# Nanobody replacements at the helical face of a Streptomyces repeat protein

The binder, a 124-residue nanobody, covers a mostly helical surface on a tetratricopeptide repeat protein from Streptomyces. Arginines and glutamates lie among leucines there, with a short loop at one edge. All structures and outcomes here come from computational prediction, and real binding may differ.

Target sequence: MRGRRPRRGPRERAGNAPHSGGRPQRTDLRLNAQGRHPEAEALAREALAAHRELDRFTVVLRLGLARSLNGQSRHEEALAEAERTDELHRGLPEEQRGPETGAIQLATATALLGLDRSTEARTHAETAHAACRAAFGPAHHRTSEARELLDRMQGA

Starting nanobody: QVQLQQSGGGLVQAGGSLRLSCAASGRTLNLTQFGWFRQAPGKEREFVGGIYVSGGRTTYADSVRGRFTISRDDAKATVYLQMNSLKPEDTAVYYCATADTAGRLSDESSYDIWGQGTQVTVSS

A model of the two together, with the target as the first chain:
Amino acid sequence: MRGRRPRRGPRERAGNAPHSGGRPQRTDLRLNAQGRHPEAEALAREALAAHRELDRFTVVLRLGLARSLNGQSRHEEALAEAERTDELHRGLPEEQRGPETGAIQLATATALLGLDRSTEARTHAETAHAACRAAFGPAHHRTSEARELLDRMQGA
Amino acid sequence: QVQLQQSGGGLVQAGGSLRLSCAASGRTLNLTQFGWFRQAPGKEREFVGGIYVSGGRTTYADSVRGRFTISRDDAKATVYLQMNSLKPEDTAVYYCATADTAGRLSDESSYDIWGQGTQVTVSS
């Protein structure tokens, strides 16, 4: 169990010239929420290049990247990223997993819908909605986002 | 860090086949896609084909579609380019490339890590 923690910490370690407490992962989440997807993409890629660990933060950063790609209608790339993110997430030790299942499924569904794969998109959106509701409750913005995506697929 | 080791090139007669290999070593668990590119003498490097690691979707340049096939061995972190029905215009140095995050398969800018290149020469 030892030896892994001291090697690598968060990005506040060496090579981090600014003393800012704000890290790119939080900024890319805010940028995506504001619709500033190319900026969110750039920040996520920079943060992933600096973050060498394969942990929950990797999943969060890659999820932010997938969302930024979907926001730019780059759905093939977003799907590839979301699928890889899901594999990494499921591969984490259970004690290291966060509540990202719903958000990953939401990114997958969004990409599939953009690629005109509506039947698959609906399945993932249903899973996303259930997972987000279970993890965050019915009022959370991720739960609302999943419901809105399902609504867009009504009558498809 | 990731390194790519290429092999499998050489000289072959037109109509023949070759299989190129690209073995990734190091921190390979983050790799998201592989691409094959080639550069003929006096020409710019061009896309040949690419594959996303998850889901296995592939894309090929029109000039090689139906003749070249990319496959992957997950256990060995290795991708292959099977080249069939080779033509003299396929003569080039072939490069494999990879990346930790997804980008458009056909764009050179999507890839951060490049192999050293393997010469393929197709004689008439």
């Amino acid at each position: 169990m030892r030896g892994r923690r001291p090697r690598r910490g968060p990005r506040e370690r060496a090579g981090n010239a600014p003393h800012s407490g704000g890290r790119p992962q939080r900024t890319d989440l805010r940028l995506n929420a504001q619709g500033r997807h190319p900026e969110a993409e750039a920040l996520a890629r920079e943060a992933l290049a600096a973050h060498r660990e394969l942990d929950r933060f990797t999943v969060v950063l890659r999820l932010g990247l997938a969302r930024s790609l979907n926001g730019q209608s780059r759905h093939e790339e977003a799907l590839a990223e979301a699928e890889r993110t899901d594999e990494l997430h499921r591969g984490l030790p259970e004690e290291q997993r966060g509540p990202e299942t719903g958000a990953i499924q939401l990114a997958t569904a969004t990409a599939l819908l953009g690629l005109d794969r509506s039947t698959e998109a609906r399945t993932h959106a249903e899973t996303a909605h259930a997972a987000c509701r279970a993890a965050f409750g019915p009022a959370h913005h991720r739960t609302s986002e999943a419901r809105e995506l399902l609504d867009r697929m009504q009558g498809a | 860090q990731v390194q790519l080791q290429q092999s499998g090139g050489g000289l072959v007669q037109a109509g023949g086949s070759l299989r190129l290999s690209c073995a990734a070593s190091g921190r390979t668990l983050n790799l998201t896609q592989f691409g094959w590119f080639r550069q003929a003498p006096g020409k710019e490097r061009e896309f040949v084909g690419g594959i996303y690691v998850s889901g296995g979707r592939t894309t090929y340049a029109d000039s090689v579609r139906g003749r070249f096939t990319i496959s992957r061995d997950d256990a060995k972190a290795t991708v292959y380019l099977q080249m069939n029905s080779l033509k003299p215009e396929d003569t080039a140095v072939y490069y494999c490339a990879t990346a930790d995050t997804a980008g458009r398969l056909s764009d050179e800018s999507s890839y951060d890590i490049w192999g050293q290149g393997t010469q393929v020469t197709v004689s008439s």

Residues are numbered sequentially along each chain, without an antibody numbering scheme. Each design is compared with the baseline, the best design up to that point.

## L31W

Binder L31, in CDR1, hydrogen-bonds to target R84 through its backbone. With tryptophan here, the design is predicted to bind much worse. No reliable pose emerges; the bulky ring may disturb the loop that presents this backbone.

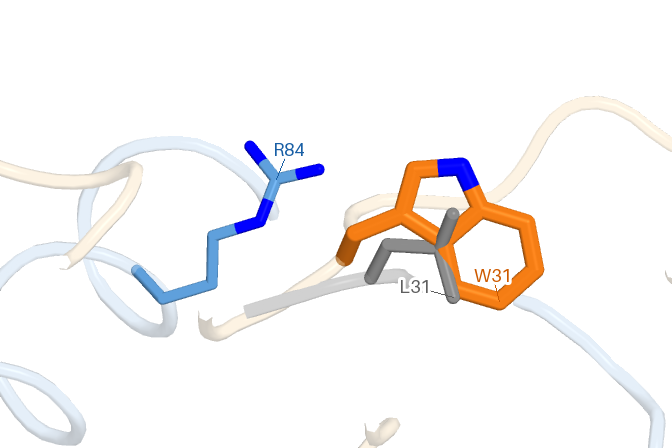
L31W on the baseline pose near target R84, with the old side chain gray, the new one orange and target residues blue. Dashes in these pictures mark polar contacts in a single prediction; only those that persist from model to model count as bonds in the text.

## L29I/N30L

In CDR1, binder L29 and N30 both rest against target L54, and the L29 backbone bonds to target R84. The pair of replacements is predicted to be beneficial and enters the baseline. I29 keeps both contacts and adds target L88, while L30 grazes target R52, L54, T58, R62, R84 and L88. Better nonpolar coverage of the target leucines may be responsible, though neither replacement can be credited alone.

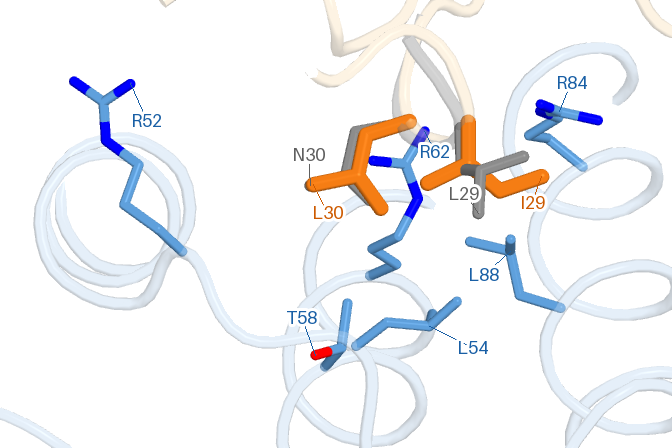
L29I/N30L with target R52, L54, R84 and L88.

## T101K/A102K

In CDR3, binder T101 hydrogen-bonds to target R45 and lies against L65. Binder A102 contacts target E77 and E81, its backbone bonding to R45 and E81. The double lysine design is expected to be a far weaker binder, and its placement is uncertain. Despite the nearby glutamates, two long cations probably fit poorly beside target R45.

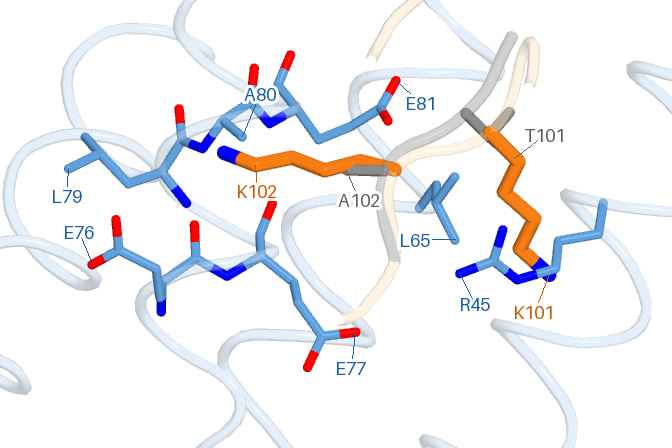
T101K/A102K on the baseline pose, with target R45, L65, E77 and E81.

## A102R

Binder A102, held close to target R45, E77 and E81, now changes alone. Arginine is predicted to be strongly deleterious and yields no dependable pose. Like lysine, it may be too large for a site where the backbone approaches the target so closely.

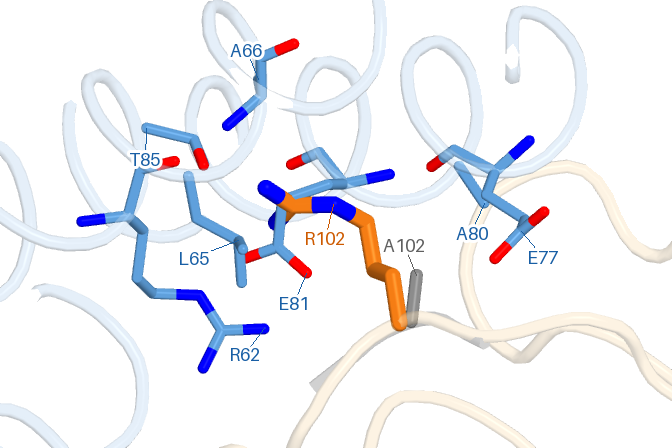
A102R on the baseline pose, with target R62, E77, A80 and E81.

## L30Q

Binder L30 lightly touches several target residues, including L54 and L88. The glutamine design is predicted to bind far worse, with no well-defined pose. An amide may suit these leucines poorly, but polarity is an incomplete explanation, since the starting design docks with asparagine here.

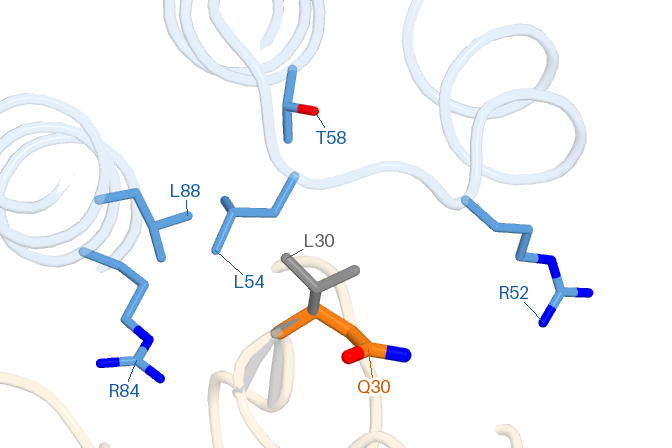
L30Q on the baseline pose, with target R52, L54 and L88.

## G55D

Binder G55, in CDR2, makes only glancing contact with target E83. Aspartate is predicted to be highly deleterious, although it forms a salt bridge with target R117. The pose shifts: binder R27 and L30 settle against target L54, I29 leaves it, and binder S54 loses its hydrogen bond to target E87. Repulsion from target E83 or lost glycine flexibility could outweigh the new ion pair.

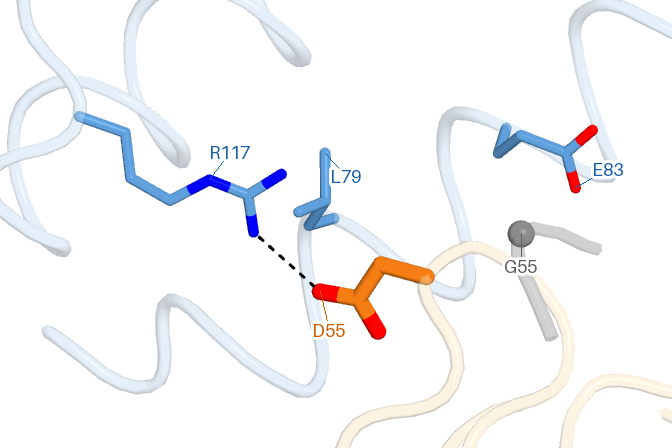
G55D with target L79, E83 and R117.

## L30I/T32L

Both CDR1 residues make light contacts in the baseline, binder L30 around target L54 and L88, and binder T32 with target R62, E81 and R84. A much weaker binder is expected, and no pose can be trusted. Altered branching at position 30 or a larger, nonpolar residue among charges at 32 could be the cause.

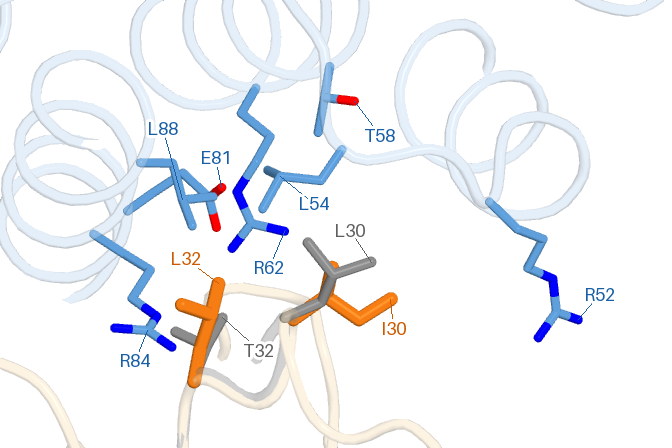
L30I/T32L on the baseline pose, with target L54, R62, E81 and R84.

## I29L/Y52H

Binder I29 contacts target L54 and L88 and bonds to R84 through its backbone; binder Y52, in CDR2, covers target A80. This combination is predicted to bind much worse. The pose moves, and L29 keeps target L54 and R84 but loses L88, while H52 stays on target A80. The lost contact and the smaller, more polar ring may both contribute.

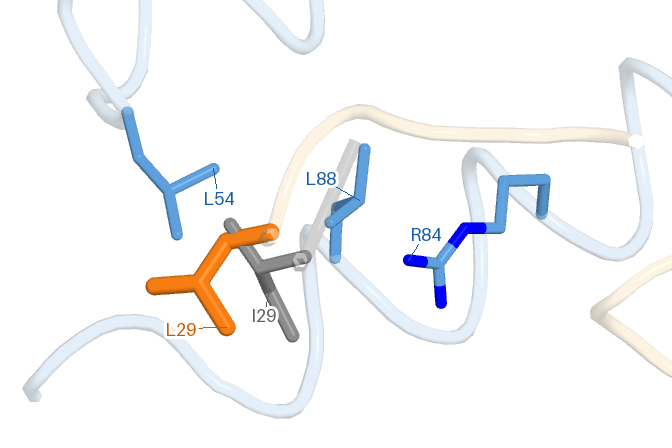
I29L with target L54, R84 and L88.

## L31Q

Binder L31 still meets target R84 only through its backbone. Glutamine is predicted to be severely deleterious, leaving the pose unresolved. Together with the tryptophan result, this suggests that leucine's size and hydrophobicity help to shape CDR1.

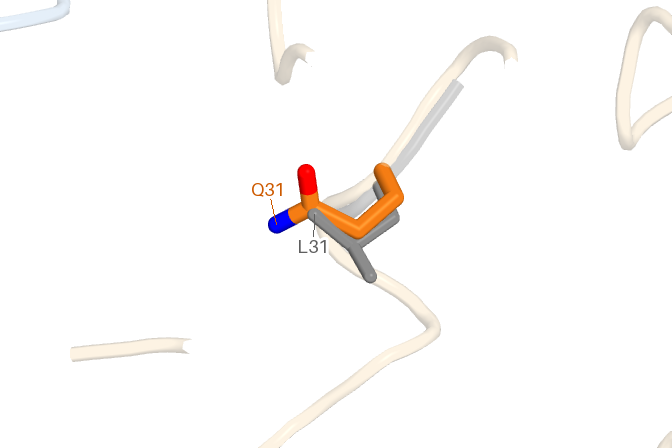
L31Q on the baseline pose, with no target residue close enough to draw.

## L31F

Phenylalanine is next to replace binder L31, whose backbone bonds to target R84. The design is expected to be a weaker binder, though by less than with tryptophan or glutamine. The backbone bond survives, so contacts do not explain the loss. Phenylalanine may be an imperfect stand-in for leucine in supporting the loop.

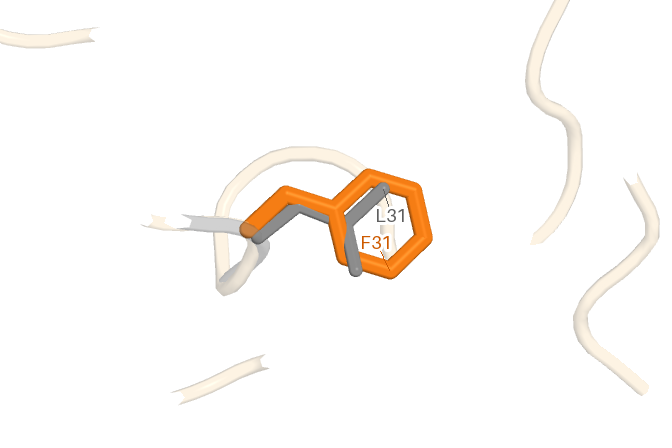
L31F, with no target residue close enough to draw.

## S54D/G103V

Binder S54, in CDR2, lies against target E83 and R84 and hydrogen-bonds to E87; binder G103, in CDR3, brushes target E77. Predicted binding is far worse, and no credible pose is found. Aspartate would face two target glutamates, and valine could strain CDR3, but their effects cannot be separated.

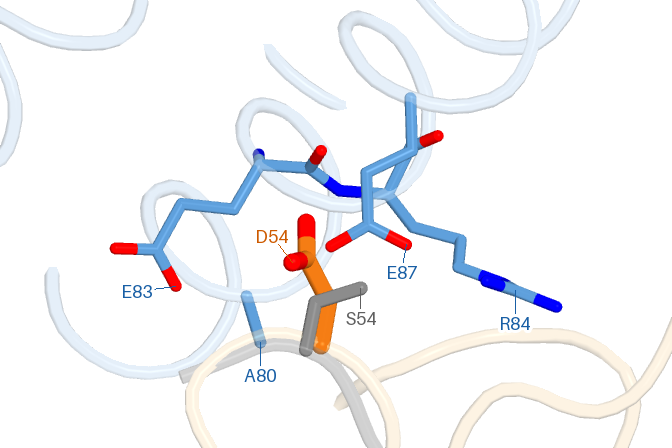
S54D on the baseline pose, with target E83, R84 and E87.

## S54T/R57E

Binder S54 bonds to target E87. Binder R57, also in CDR2, forms salt bridges with target E76 and E83, bonds to the E76 backbone and touches L79, though it lies near the like-charged target R117. The replacements are predicted to be strongly deleterious, with no settled pose. Charge reversal probably turns two attractions into repulsions, and threonine's extra methyl may also interfere.

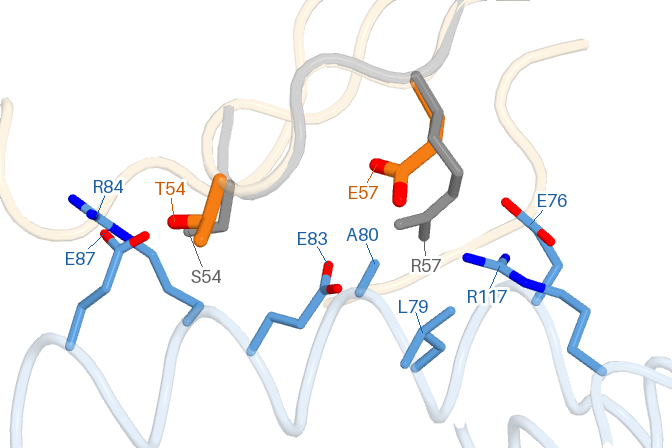
S54T/R57E on the baseline pose, with target E76, E83, E87 and R117.

## R104S

Binder R104, in CDR3, hydrogen-bonds to target E77 through its backbone. The serine design is expected to be a stronger binder and becomes the baseline. S104 only skims target E77, but binder L30 gains contact with target R52, and binder A102 with target A80. Removing a long side chain that forms no salt bridge may let the loops seat more closely.

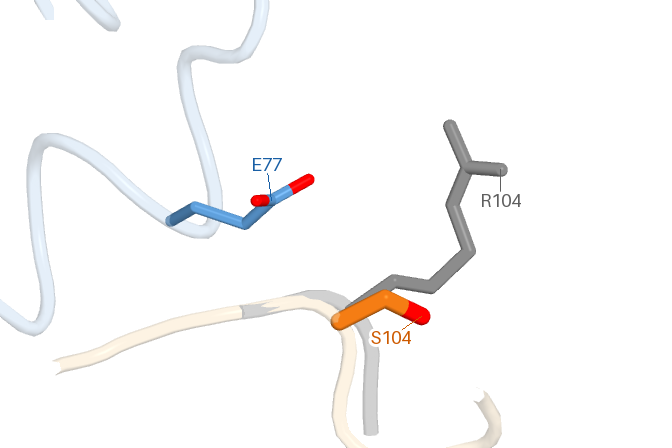
R104S with target E77.

## T32V

In the current baseline, binder T32 hydrogen-bonds to target R62 and rests on R84. Valine is predicted to bind worse. It contacts target A80 and R84 but cannot bond to R62. Binder A102 trades target A80 for E77, and binder L30 and S54 lose contact with target R52 and R84, respectively. Since valine and threonine are similar in shape, the missing hydroxyl is the likely cause.

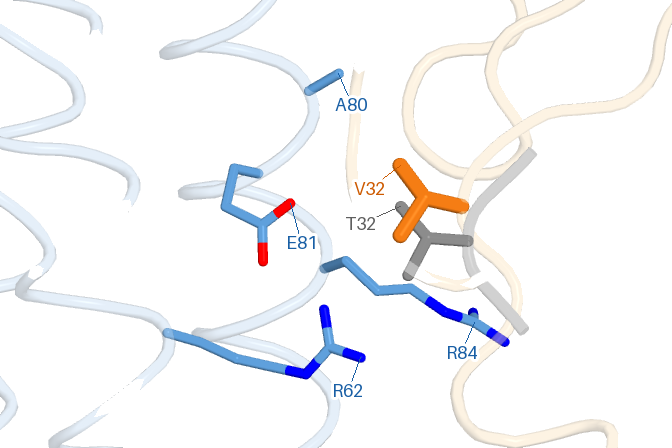
T32V with target R62, A80 and R84.

## D107R

Binder D107, in CDR3, has no persistent contact with the target. Arginine is predicted to be beneficial and is retained. It makes no lasting contact either, so the interface does not explain the gain; an effect on loop conformation or overall charge is possible.

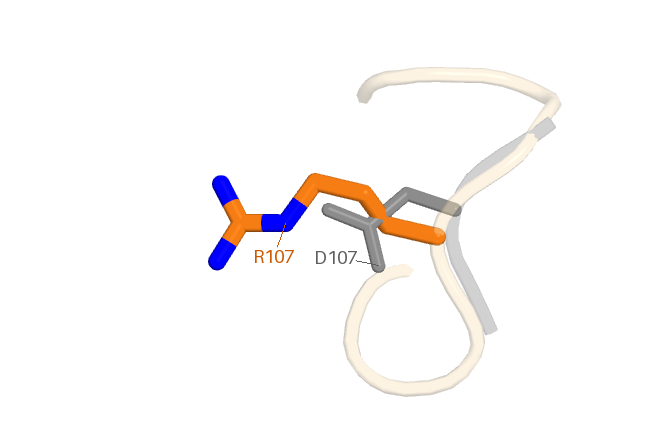
D107R, with no target residue close enough to draw.

## L29I/N30L/R104S/D107R

The best design overall carries these four replacements. It is predicted to bind far better than the starting nanobody, and its interface is modelled with confidence.

Final nanobody: QVQLQQSGGGLVQAGGSLRLSCAASGRTILLTQFGWFRQAPGKEREFVGGIYVSGGRTTYADSVRGRFTISRDDAKATVYLQMNSLKPEDTAVYYCATADTAGSLSRESSYDIWGQGTQVTVSS

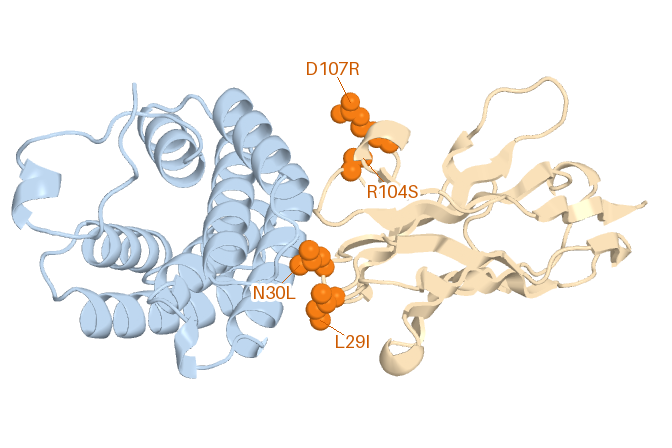
The whole final complex, with the target pale blue, the binder pale orange and side chains that differ from the start as orange spheres.

## What the predictions favor on this surface

In CDR1, the predictions favor nonpolar binder residues I29 and L30, with L30 covering target R52, L54 and L88 in the final model. The backbones of binder I29 and L31 bond to target R84, and leucine is preferred to all three alternatives tried at 31. Binder position 32 favors threonine, whose hydroxyl can bond to target R62.

In CDR2, binder Y52 covers target A80, the small polar S54 bonds to target E87, and the positive R57 pairs with target E76. Every design that adds an acid to this loop, at 54, 55 or 57, is predicted to bind much worse, although only G55D is tested alone.

In CDR3, binder D100 forms a salt bridge with target R52 and a backbone bond to R62. Binder T101 meets target R45 and L65, while the backbone of A102 bonds to target R45 and E81. Serine is favored over arginine at binder position 104, whose backbone bonds to target E77 in the final model, and arginine over aspartate at 107, without direct contact.

Overall, the predictions favor compact side chains where the binder backbone meets the target. They argue against long basic residues at binder position 102, glutamine at 30 or 31, aromatic rings at 31, and acids facing the target glutamates.